The target was a polymerase nucleotidyl transferase domain-containing protein, with this sequence: MKYAQAHALLTEHKAFLAAHFGVTSLALFGSTARDTATDRSDVDILVDFDGPATSKRYFGVQFYLEDLFHCPVDLVTEKALRAELRPFIEKEAILV

The starting antibody Fv, numbered sequentially along each chain, was: VH: EVQLVESGGGLVKPGGSLKLSCTASGFTFEDAAMSWVRQTPEKRLEWVAFIDDDGIYKYYPDTVKGRFTISRDNAENTLYLQMSSLKSEDTAIYYCARHLERAFDYWGLGTTLTVSS VL: DIQMTQSPSSLSASLGGRVTITCKASQDIKYRVAWYQHKPGKGPRLLIHYAGSLQPGIPSRFSGSGSGRDYSFSISNLEPEDVATYYCLQTRRGPSFGAGTKLELK

Modelled complex:
């Protein structure tokens, strides 16, 4: 999926994700953010929530975005992010 | 404290059926996605079923698809695995597991299924 | 459909020593690796999530690292309680485990 398409879809659906799942932050990273993704590439998304990242919230966002994108989504929470890896991912992450 | 207690294992002949149960406590079961994971006699771990928090999304590997059905009763804090057309290669210890994102953060002690003539 | 090749299959090490276990994925798994400790008669215990994030209550002598297809897990200052079988798990696609590494103390 191309960067411009992914960014536009996330921007359009951001309010729904906030209202229904408590999403406070969305960012693209990985090959989609670098605009080097192929048709076989996952869309890498960094997410944060207004409360605990319960399975309901995590998989709710996961399945919603996969239905929206018609491709695999690799959803990562801020709380799961390793301290050593955080600067590298945040350097390339593009907030929506 | 999180507890997961599996039950319903036993000895079954090839082609037979068995239903496993897993009772959960110490967390809000209805907010958790759950899986079944088995350990074979060769000590290999294999994921066999996934169910989301409200039971809408269910996934299986090809090795059990069409033979195994995962289900849940959120009012009773219970996870189920209905197994049919059992084969000798289904012999394993079956664990109930709670999801942390795509990984498993808490597991039960397991219940043993033996499929033998 | 992602295979995890875990090595070695067994280890023998001295108390207070250090061991390293590796897993190689058949394709890039983007840090989606968890490491488990499994003792007979118990369920597996999650030690490390997302390649290097320690679970609450896990001692810092356990560590994980890696990227791409190549991941490693280390135990330093080995203690008798560390005798167990250890498994890697990839979670990028339908989950799959490495074959396990049996750790013994000499």

At the site, the heavy chain covered a target helix bearing the aromatic residues Y58, F59 and F63. The light chain met the target's acidic D42, D44 and D74 and its hydrophobic V76 and L85. All structures and effects described here were computed, not measured. Each mutant was compared with its parent, the best design up to that point.

The first mutant combined light-chain A51K and R93K, and was predicted to bind far worse. A51 had made no steady contact, while R93 had formed a salt bridge with target D42. The mutant could not be placed reliably, so the cause remained unclear.

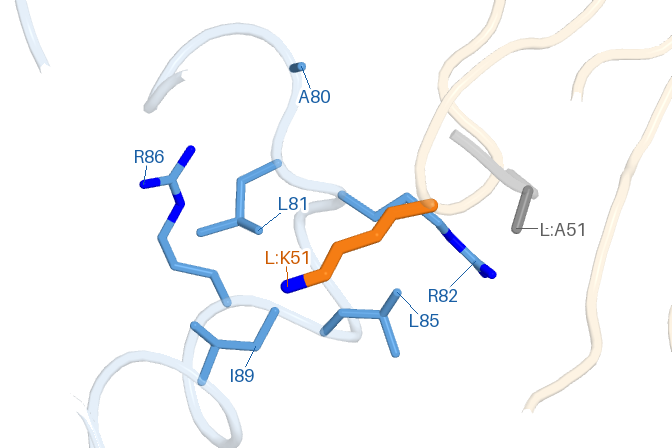
Light-chain A51K overlaid on the parent's pose near target R82 and L85, with the old side chain gray, the new one orange and target residues blue. These views use one predicted model apiece and draw its polar contacts as dashes; some don't hold up in repeat predictions, and the text doesn't count them.

Heavy-chain A33L with R102K gave a large predicted loss. A33 had rested against target F59, while R102 had hydrogen-bonded to target Q62 and the V73 backbone. Leucine may have crowded the helix, and lysine offers fewer hydrogen-bond donors, but no dependable structure emerged to confirm either idea.

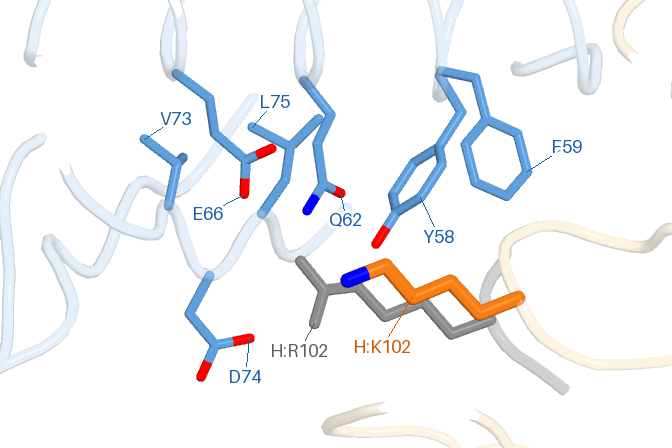
Heavy-chain R102K among target Y58, Q62 and V73.

With heavy-chain F50V and Y57W, predicted affinity was much lower. Both original rings had contacted target F63, and F50 also met target F59. The new pose was uncertain, but shrinking one ring position and enlarging the other plausibly disrupted this aromatic cluster.

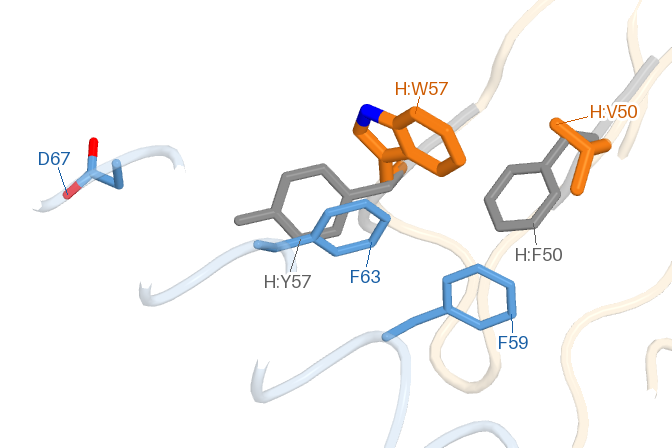
Heavy-chain Y57W and F50V beside target F59, F63 and D67.

Heavy-chain F50D with light-chain Y50H and G52L was predicted to be severely damaging. In the parent, light-chain Y50 had leaned on target V76, and G52 had grazed target R82. Putting a charge against the target's phenylalanines was a likely cost, though the complex could not be modelled reliably.

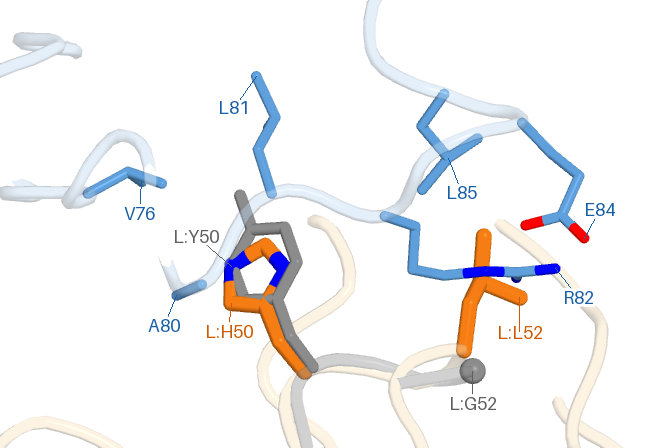
Light-chain Y50H and G52L overlaid on the parent's pose near target V76 and R82.

Heavy-chain A32N and R102Y were predicted to impair binding greatly. A32 had only brushed target S55, whereas R102 had lain against target Y58 while making its hydrogen bonds. Tyrosine probably could not reproduce that arrangement, although its placement was uncertain.

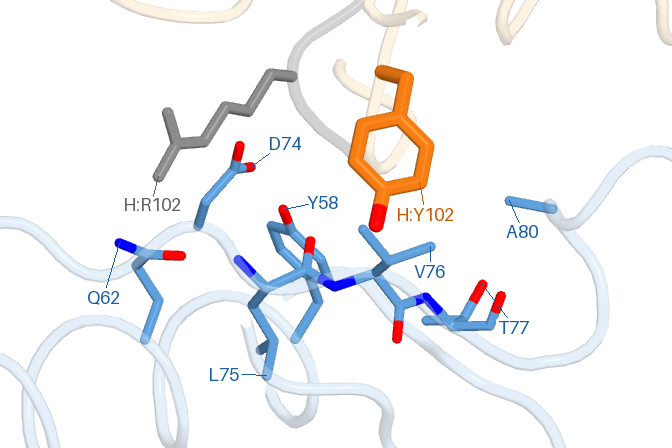
Heavy-chain R102Y overlaid on the parent's pose near target Y58 and Q62.

Heavy-chain I56S and Y57R with light-chain H49Y brought a predicted gain, and this mutant became the parent. R57 kept the contact with target F63 and added a salt bridge to target D67, as suits a long side chain with a charged tip. Y49, in the framework, settled against target A80, which histidine had scarcely reached. Heavy-chain position 56 made no steady contact either way, while heavy-chain R102 gained a salt bridge to target D74.

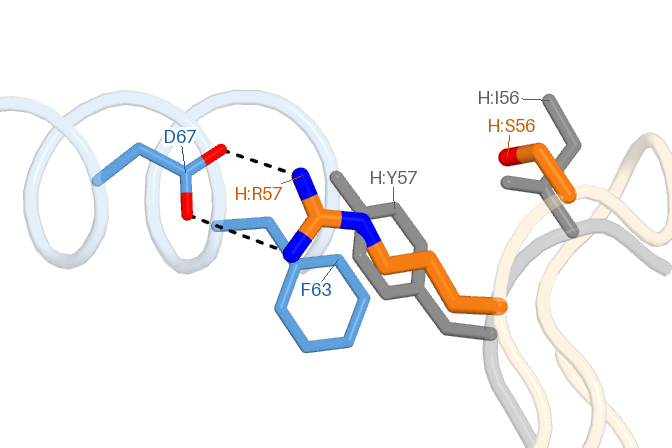
Heavy-chain Y57R and I56S with target F63 and D67.

Heavy-chain H99Q with light-chain K30L and A51P was predicted to bind worse. Q99 still met target F59 but lost the backbone hydrogen bond to target S55. L30 traded salt bridges with target D42, D44 and D74 for contact with target F29, and P51 reached target L85. The added hydrophobic contact apparently did not repay the polar losses.

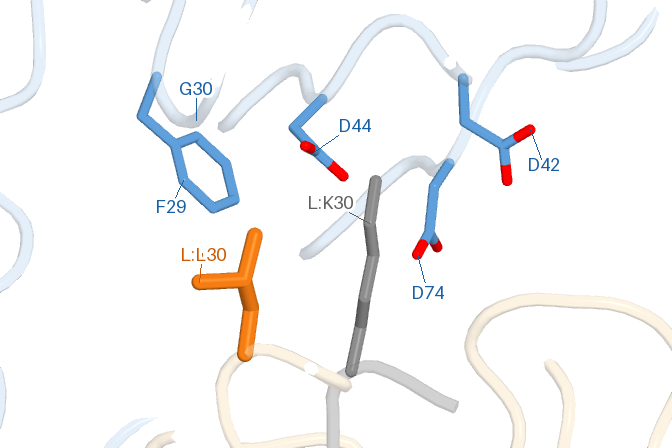
Light-chain K30L near target F29, D42, D44 and D74.

Light-chain R32N and S53T were predicted to improve binding, and both were carried forward. N32 hydrogen-bonded to target D74, replacing arginine's salt bridge there and its bond to the target L75 backbone. T53 kept serine's hydrogen bond to the target A80 backbone and also nestled against that residue. Its extra methyl group may have helped, though neither substitution was tested alone.

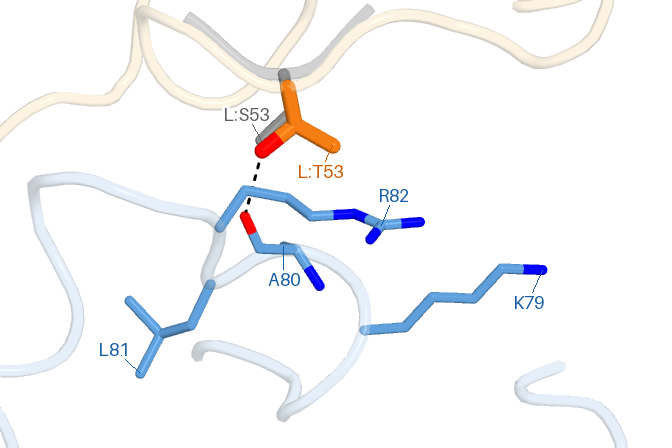
Light-chain S53T beside target K79, A80 and R82.

Heavy-chain R57Y and light-chain T53S, both reversions, lowered predicted affinity. Y57 still met target F63 but offered target D67 a hydrogen bond in place of a salt bridge. S53 retained its bond to target A80 but lost the packing. Both changes fitted the explanations for the earlier gains.

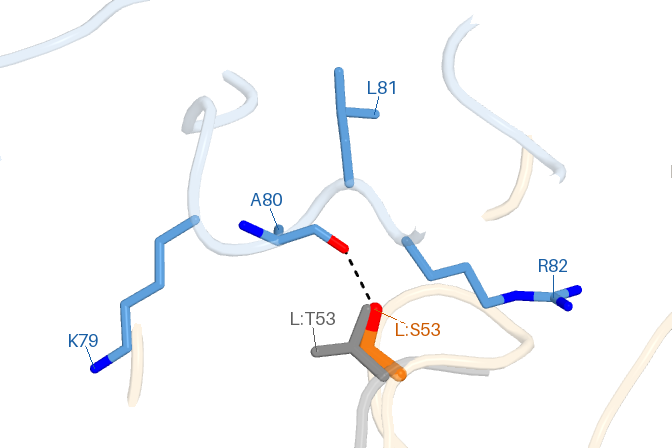
Light-chain T53S beside target K79, A80 and R82.

Heavy-chain E30D and E101D with light-chain R92K were predicted to be advantageous, giving a new parent. The shorter D101 stopped packing against target T77 but kept its hydrogen bond there, stayed against target Y58 and gained a salt bridge to target K79. K92 paired with target D74 as well as arginine's partner, D42. Heavy-chain position 30 still only skimmed target K56, and heavy-chain D53 lost its salt bridge to that lysine. With every charge conserved, better placement was a plausible explanation.

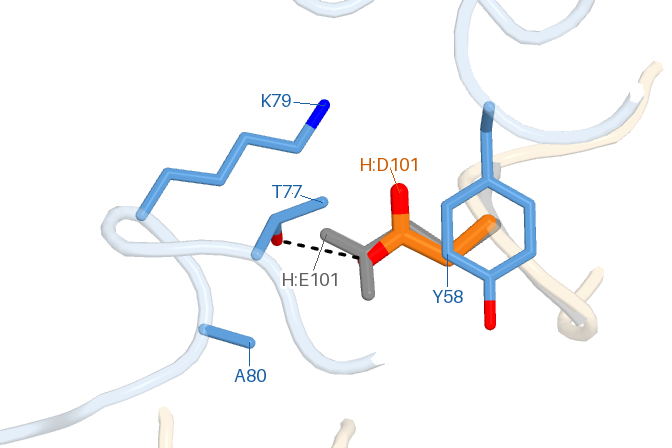
Heavy-chain E101D among target Y58, T77 and K79.

Light-chain Y31H and A51T were predicted to be tolerated, with about the same affinity, and the parent was retained. Histidine lay against target L85 as tyrosine had, suggesting that either ring could serve. Neither alanine nor threonine at light-chain 51 made steady contact.

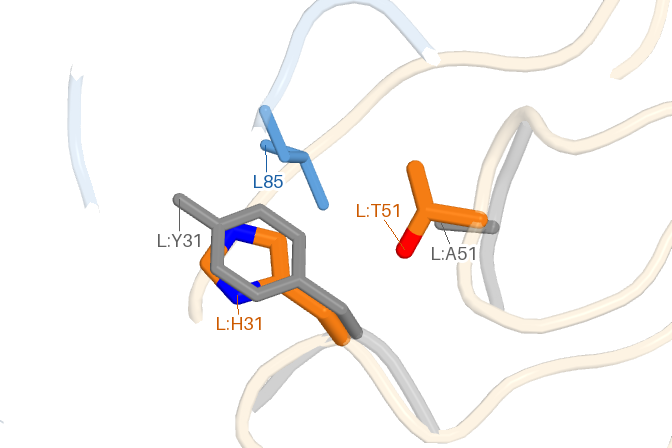
Light-chain Y31H and A51T with target L85.

Heavy-chain G55S, R57Y and R102K produced a predicted loss. The new serine, like the glycine, found no steady partner, and Y57 gave up the salt bridge to target D67. K102 stayed against target Y58 and paired with target D74, but lost arginine's hydrogen bonds to target Y58, Q62 and the V73 backbone. Positive charge alone seemed a poor replacement for that network.

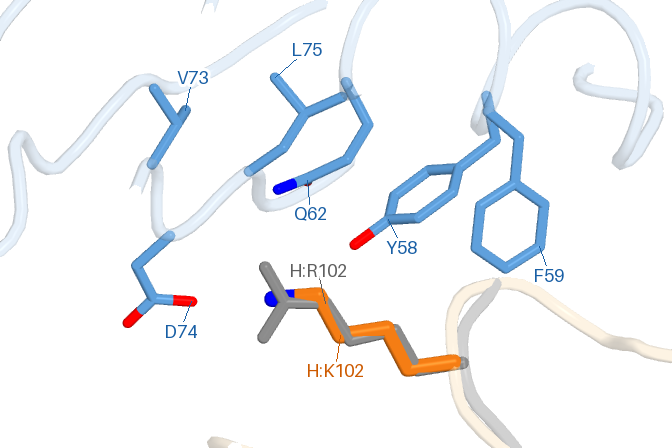
Heavy-chain R102K among target Y58, Q62, V73 and D74.

For heavy-chain R57Y with light-chain G52K, predicted affinity was far lower. Y57 kept target F63 but made no bond to target D67, and K52 merely grazed target R82 and E84. Heavy-chain R102 also lost its bond to the target V73 backbone. Replacing glycine may have strained the loop, but the contacts did not fully explain so large a drop.

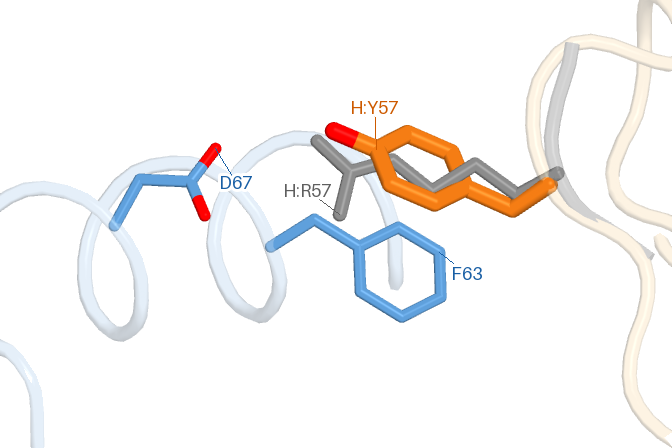
Heavy-chain R57Y beside target F63 and D67.

The mutant with heavy-chain D52N and light-chain K30A was predicted to bind better and became the parent. N52, like aspartate, only brushed target F63, while A30 gave up a salt bridge to target D44. These contacts did not explain the gain. One possibility was that neutral side chains cost less to withdraw from water at the interface.

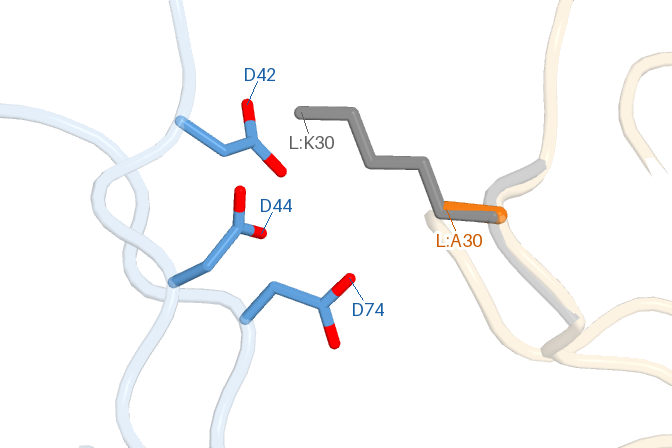
Light-chain K30A near target D42, D44 and D74.

Heavy-chain A32V and F50L with light-chain Y49R led to a large predicted loss. The substitutions enlarged a residue beside target S55 and removed the rings that had met target F59, F63 and A80. Lost aromatic packing was a reasonable suspect, but the mutant had no trustworthy pose.

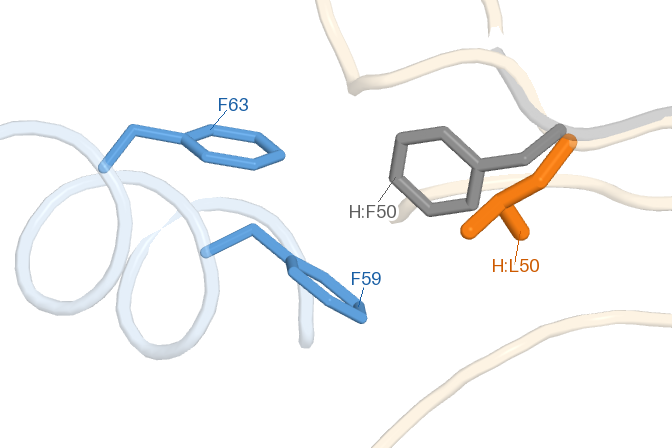
Heavy-chain F50L overlaid on the parent's pose near target F59 and F63.

Heavy-chain A33P and F50H with light-chain Y50F were predicted to impair binding severely. The A33 backbone had hydrogen-bonded to target S55, and proline lacks an amide hydrogen. Histidine offered the target's phenylalanines a more polar partner, while Y50F removed the hydroxyl from a ring that had contacted target V76, A80 and L85. With the binding geometry unresolved, any of these could have contributed.

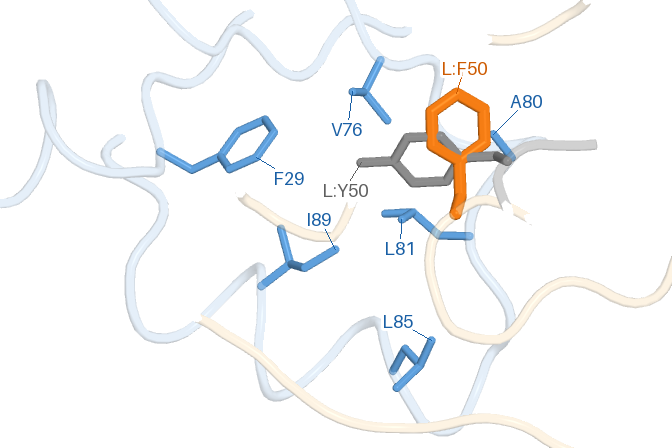
Light-chain Y50F among target V76, A80 and L85.

The best design overall, predicted to bind far better than the start, was: VH: EVQLVESGGGLVKPGGSLKLSCTASGFTFDDAAMSWVRQTPEKRLEWVAFINDDGSRKYYPDTVKGRFTISRDNAENTLYLQMSSLKSEDTAIYYCARHLDRAFDYWGLGTTLTVSS VL: DIQMTQSPSSLSASLGGRVTITCKASQDIAYNVAWYQHKPGKGPRLLIYYAGTLQPGIPSRFSGSGSGRDYSFSISNLEPEDVATYYCLQTKRGPSFGAGTKLELK

It carried heavy-chain E30D, D52N, I56S, Y57R and E101D, and light-chain K30A, R32N, H49Y, S53T and R92K.

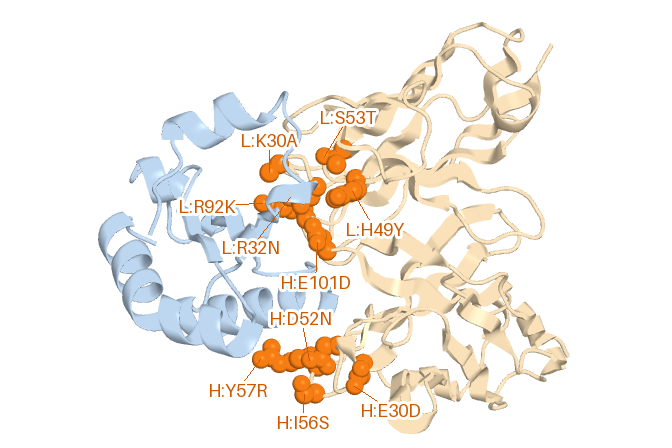
The final complex, with the target pale blue, the binder pale orange and side chains that differ from the start as orange spheres.

So what did this target want? Substitutions always came in groups, so each lesson was an inference. Along the target helix, the predictions favored a small heavy-chain A33, H99 with its backbone bond to target S55, and aromatic F50 against target F59 and F63. They favored arginine at heavy-chain 57 and 102, combining packing with polar bonds, and a short acid at heavy-chain 101 beside target T77.

On the light chain, they favored Y49, Y50 and T53 around target A80, a ring at 31 against target L85, and N32, K92 and R93 facing target D42 and D74. Not every salt bridge was needed, since light-chain 30 and 32 both shed their charges in mutants predicted to bind better. The substitutions to avoid were those at heavy-chain A33, F50, R57 and R102, and perhaps light-chain G52: every mutant that replaced one of these was predicted to bind worse.